The target is Rpo11, a subunit of DNA-directed RNA polymerase from a Candidatus Woesearchaeota archaeon.

Target sequence: MEINVIEDKKGRLVFELHGEGHGFCNALKSALWQQKGVKVAGYNVDHPLTGVPTFVVEADNPRAALKAAAEQLKKDLDELAKEVKKL

Starting nanobody, numbered sequentially along the chain: QVQLVESGGGLVQAGGSLRLSCAASGSSFSTYHMGWYRQAPGKQRDFLAVIKIDGTTEYADSVKGRFTISRDNAKNTAYLQMNSLKVEDTAVYYCAAIAAYGDMQDYWGQGTQVTVSS

The target site spans a helical face bearing Lys29 and Trp33, a loop around Gly37, and the strand from Lys39 to Asn44. Initially, binder His33, Val50 and Ile98 rest against target Trp33, and binder Lys52 and Glu58 hydrogen-bond to nearby backbone. All structures and effects here come from computation, not experiment. The baseline is the best design so far.

## Mutant 1

Once Met104Leu and Asp106Tyr enter CDR3, the predicted interaction strengthens greatly. The pose shifts, and position 106 loses its salt bridge to target Lys29. Where Met104 only grazed that lysine, Leu104 nestles against target Gly42, Tyr43 and Val56, its backbone bonding to Tyr43 and Asn44. This grip on the strand probably outweighs the lost bridge. Both edits carry forward.

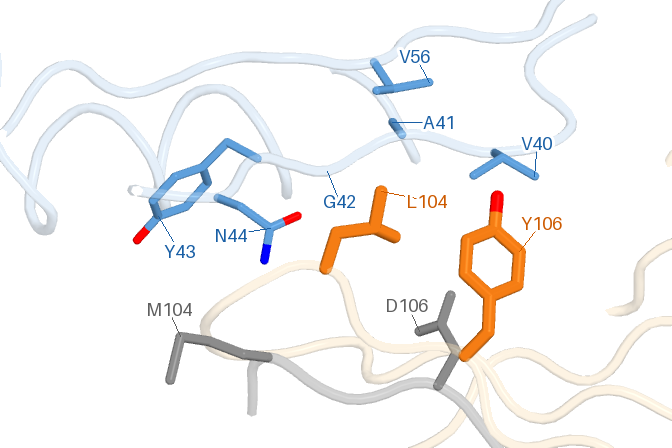
Met104Leu and Asp106Tyr near target Gly42, Tyr43 and Val56, old binder overlaid on the new pose, with old side chains gray, new ones orange and target residues blue. Each close-up shows one of several predicted models, with close polar atoms joined by dashes; the text goes by what most predictions agree on, which may be fewer bonds.

## Mutant 2

Next come Lys52Thr and Ile98Pro, which badly hurt predicted binding. No reliable complex emerges. Threonine is probably too short to replace Lys52's bonds to the backbone of target Trp33, Gln35 and Val38, while proline may distort CDR3 where Ile98 meets Trp33.

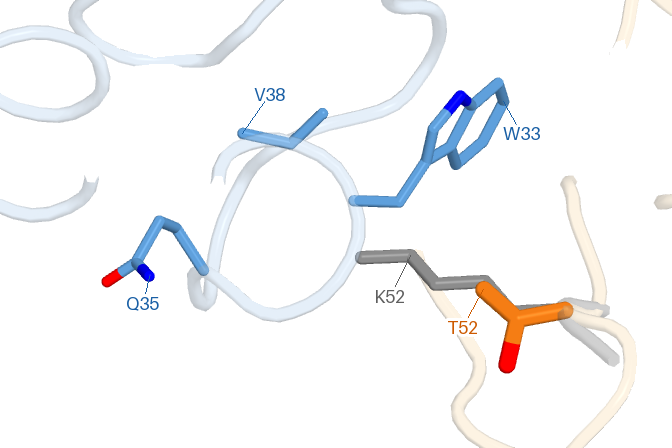
Lys52Thr overlaid on the earlier pose, with target Trp33, Gln35 and Val38.

## Mutant 3

The short version for Ala99His and Tyr101Gly: likely better binding. Position 99 keeps its backbone bond to target Lys29, and Gly101 adds one where tyrosine hardly made contact. Binder Ile98 also reaches target Val40. CDR3 may now sit more snugly, and both edits join the baseline.

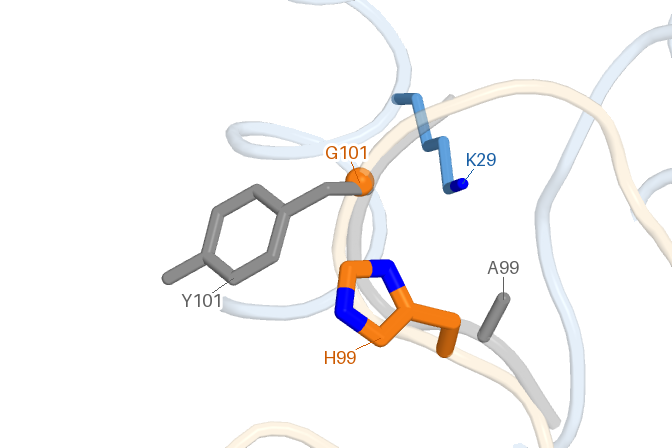
Ala99His and Tyr101Gly beside target Lys29.

## Mutant 4

The modelled interaction between the target and the Lys52Arg, Leu104Pro variant suffers severely. Arginine preserves lysine's hydrogen bonds, though not its packing against target Trp33. Proline still touches target Tyr43 but loses the backbone bonds to the strand. Its lack of an amide hydrogen makes it the likelier culprit.

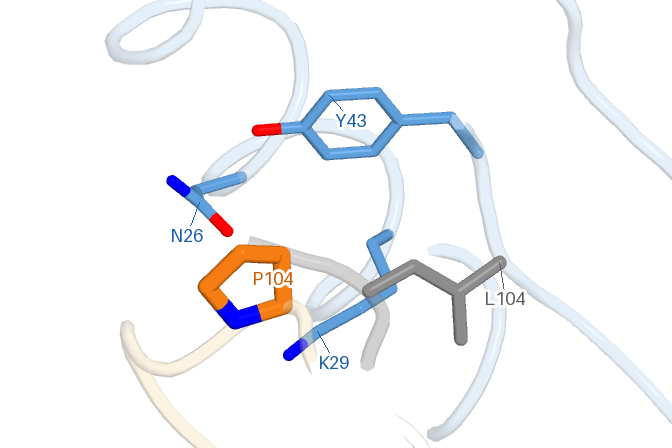
Leu104Pro with target Asn26, Lys29 and Tyr43, old binder overlaid on the new pose.

## Mutant 5

Prediction places Gly101Ser with Leu104Met far below the baseline. Serine gives up glycine's backbone bond to target Lys29. Methionine stays paired with target Tyr43 but loses Val56 and Asn44, suggesting that branched leucine fits the strand better.

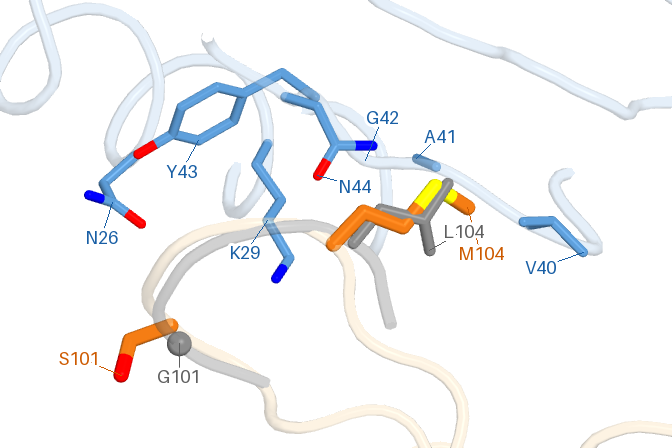
Gly101Ser and Leu104Met with target Asn26, Lys29 and Val40 through Asn44.

## Mutant 6

By the model's reckoning, the Lys52Val, Asp103Ile variant is a much weaker binder than the baseline. Its placement is uncertain. Valine cannot supply Lys52's side-chain hydrogen bonds, and isoleucine puts a hydrocarbon where Asp103 skirted polar target residues such as His22 and Asn44.

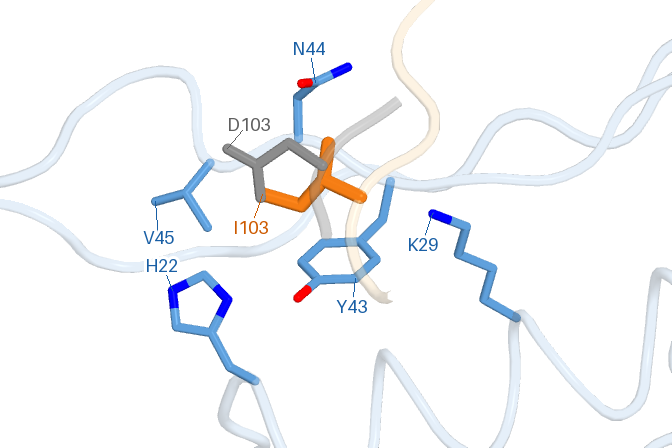
Asp103Ile overlaid on the earlier pose, near target His22, Tyr43 and Asn44.

## Mutant 7

With Tyr59Arg and Ile98Ala introduced, the computed interaction weakens sharply, leaving no dependable pose. Binder Tyr59 only brushed target Lys39, although arginine there could repel it. Alanine probably leaves a gap where Ile98 lay against target Trp33 and Val40.

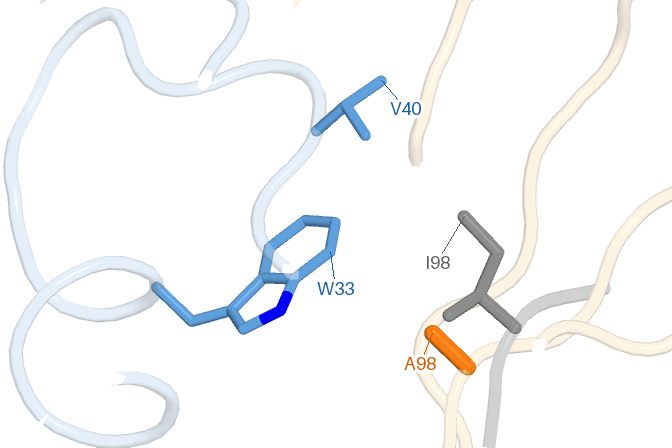
Ile98Ala beside target Trp33 and Val40.

## Mutant 8

Consider Gly101Gln and Asp103Gln, which help predicted binding. Where Asp103 made glancing contact, the longer, neutral Gln103 lies against target His22, Tyr43 and Asn44 and hydrogen-bonds to the Val45 backbone. This plausibly offsets the backbone bonds to target Lys29 lost at binder positions 100 and 101, and some lost Leu104 packing. Both edits carry forward.

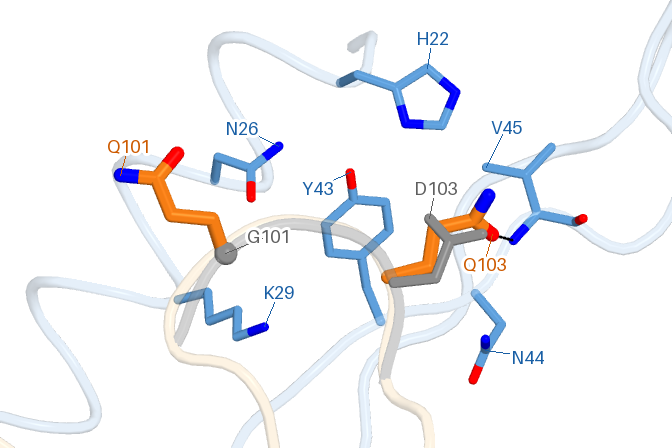
Gly101Gln and Asp103Gln near target His22, Lys29, Tyr43 and Val45.

## Mutant 9

For Lys52Thr and Leu104Gly, the forecast is much worse binding. The model cannot settle on a complex. Threonine again shortens the CDR2 anchor, while glycine removes the side chain covering target Gly42 and may loosen the backbone pairing with Tyr43.

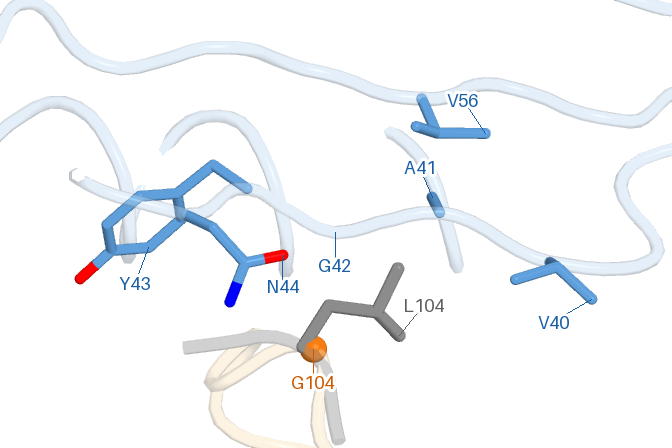
Leu104Gly overlaid on the earlier pose, with target Val40 through Asn44 and Val56.

## Mutant 10

The predicted interaction of the Val50Met, Ala100Val variant suffers heavily. Val100 gains contact with target Trp33 and a backbone bond to Lys29. However, position 50 trades target Trp33 for Val40, and binder His33 and Lys52 also lose the tryptophan. The larger side chains may crowd the binder off this ring.

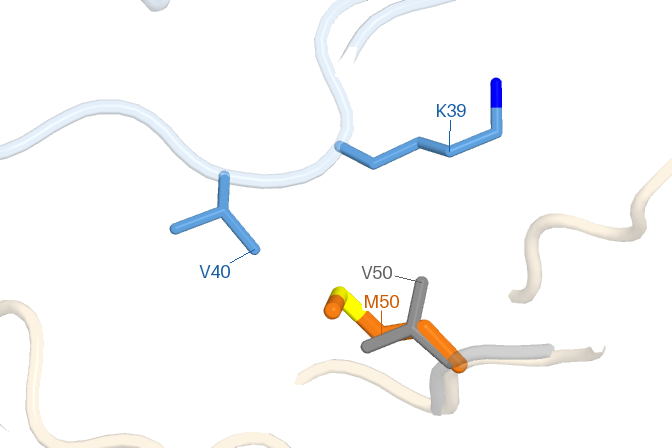
Val50Met with target Lys39 and Val40, old binder overlaid on the new pose.

## Mutant 11

His33Ile with Gly102Tyr ranks far below the baseline in the calculation. Isoleucine still meets target Trp33, but Tyr102 keeps only the Lys29 half of glycine's backbone bonding to target Asn26 and Lys29. Binder Lys52 and Glu58 lose bonds too, so bulk at 102 may displace the binder.

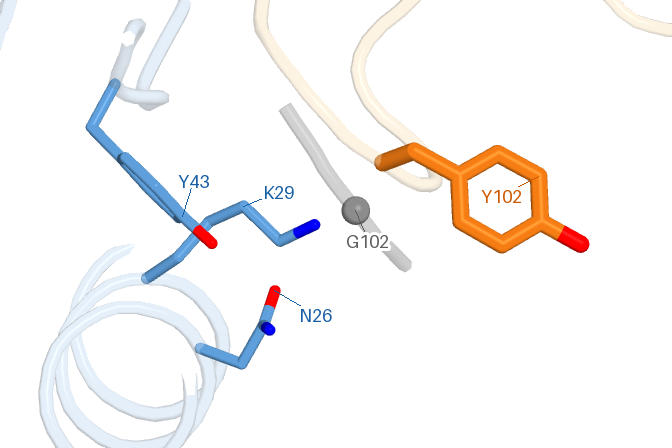
Gly102Tyr beside target Asn26, Lys29 and Tyr43.

## Mutant 12

The model rates the His33Ile, Ile98Gln variant a far weaker binder. Position 33 again keeps its contact. Gln98 hydrogen-bonds to target Lys29 but abandons Trp33 and Val40, probably a poor exchange for nonpolar packing.

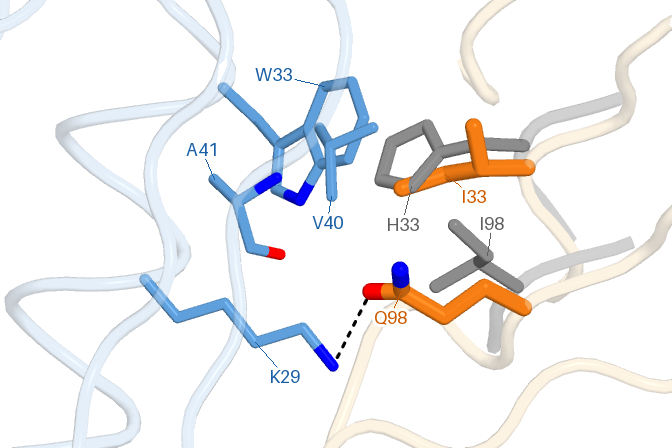
His33Ile and Ile98Gln near target Lys29, Trp33 and Val40.

## Mutant 13

Once Gly102Ser and Gln103Leu are introduced, the modelled interaction weakens greatly, with no trustworthy pose. Leucine cannot make Gln103's side-chain bond to target Val45, and serine may disfavor the backbone shape that lets Gly102 reach target Asn26 and Lys29.

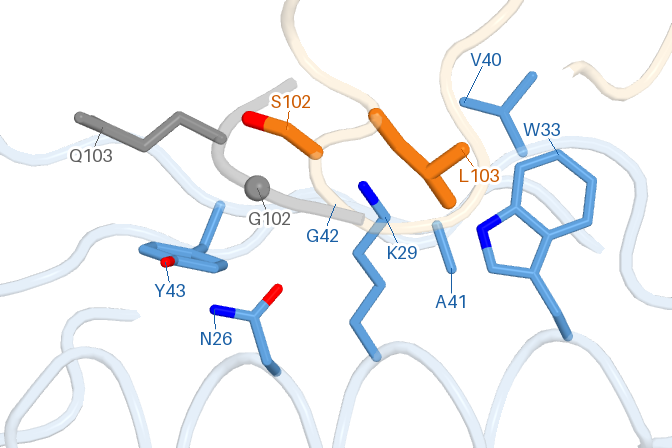
Gly102Ser and Gln103Leu overlaid on the earlier pose, near target Asn26, Lys29 and Tyr43.

## Mutant 14

Take Ala100Trp and Gln103Val: they are expected to hurt binding badly. The binder finds no convincing position. Tryptophan may be too large where Ala100 grazed target Lys29, and valine lacks glutamine's reach and polar tip.

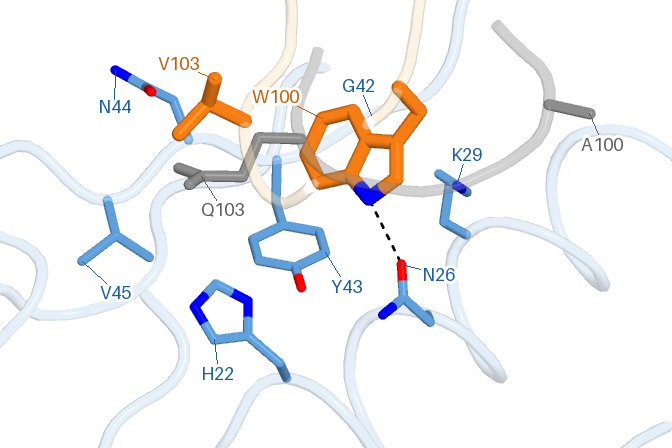
Ala100Trp and Gln103Val near target His22, Lys29, Tyr43 and Val45.

## Mutant 15

In brief, Val50Asn and Glu58Leu likely mean worse binding. Asn50 swaps nonpolar packing for bonds to the backbone of target Val38 and Lys39. Leu58 lies along the loop and removes a like charge near target Asp60, but forfeits the Gly37 hydrogen bond. Binder Lys52 also loses its hydrogen bonds, which may outweigh the gains.

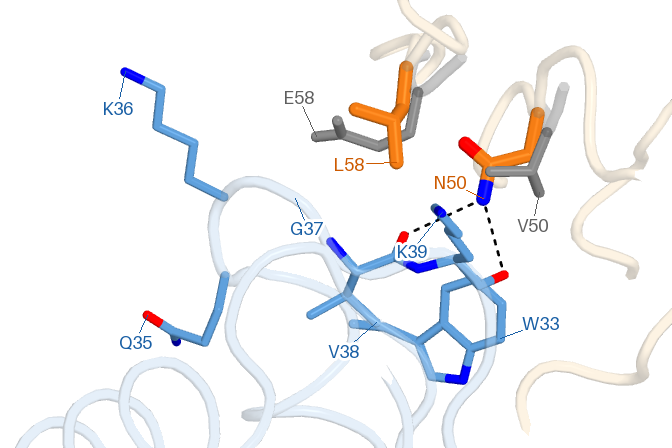
Val50Asn and Glu58Leu with target Trp33 and Gln35 through Lys39.

## Mutant 16

With Lys52Glu and Gly102Asn, the computed interaction suffers greatly, and no pose is credible. Glutamate cannot donate hydrogen bonds to the target carbonyls that Lys52 engaged, and asparagine may crowd glycine's place beside target Asn26.

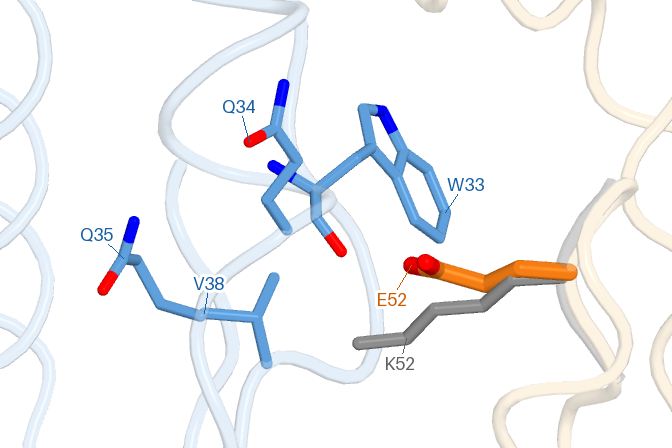
Lys52Glu overlaid on the earlier pose, with target Trp33, Gln34, Gln35 and Val38.

## Mutant 17

Modelling puts Gln101Tyr with Gln103Asp below the baseline. Position 101 stays peripheral with either residue. Asp103 loses the packing around target His22 and the bond to Val45, so it probably explains the decline, even though binder Leu104 regains target Tyr43 and Val56.

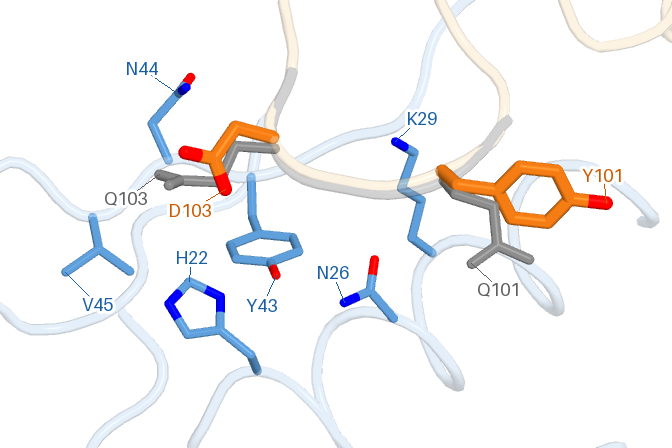
Gln101Tyr and Gln103Asp near target His22, Lys29, Tyr43 and Val45.

## Mutant 18

By the model's estimate, the His33Pro, Glu58Asp variant binds far more weakly. Its orientation is unresolved. Proline may distort CDR1 where histidine met target Trp33, and the shorter aspartate may miss target Gly37 while keeping its negative charge.

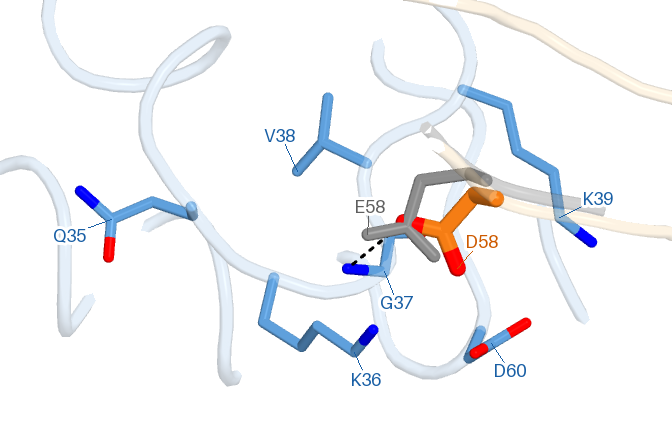
Glu58Asp near target Gly37, Lys39 and Asp60.

## What the predictions favor

The best design is mutant 8, carrying Ala99His, Tyr101Gln, Asp103Gln, Met104Leu and Asp106Tyr. Its interface is confidently modelled, and it is predicted to bind far better than the start.

Final sequence: QVQLVESGGGLVQAGGSLRLSCAASGSSFSTYHMGWYRQAPGKQRDFLAVIKIDGTTEYADSVKGRFTISRDNAKNTAYLQMNSLKVEDTAVYYCAAIHAQGQLQYYWGQGTQVTVSS

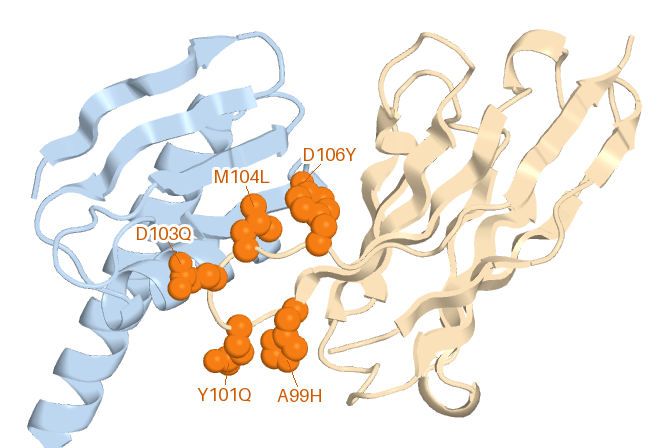
The final complex, target pale blue and binder pale orange, with side chains that differ from the start as orange spheres.

Because edits came in pairs, individual preferences are inferences. Along the target strand, the predictions favor binder Leu104, with its backbone free to pair with target Tyr43, and a long, neutral, polar Gln103 reaching target Val45. Against the helix, they favor a small residue at binder position 100 and glycine at 102, letting the CDR3 backbone bond to target Asn26 and Lys29. Position 101 looks more permissive.

Around target Trp33, they favor binder His33 with compact, nonpolar Val50 and Ile98, while binder Phe47 covers target Lys39. The neighboring target backbone suits a long, positive donor, Lys52, alongside binder Glu58. The changes to avoid are short or acidic residues at binder position 52, hydrocarbons at 103, bulk at 50, 100 or 102, and proline at 33, 98 or 104.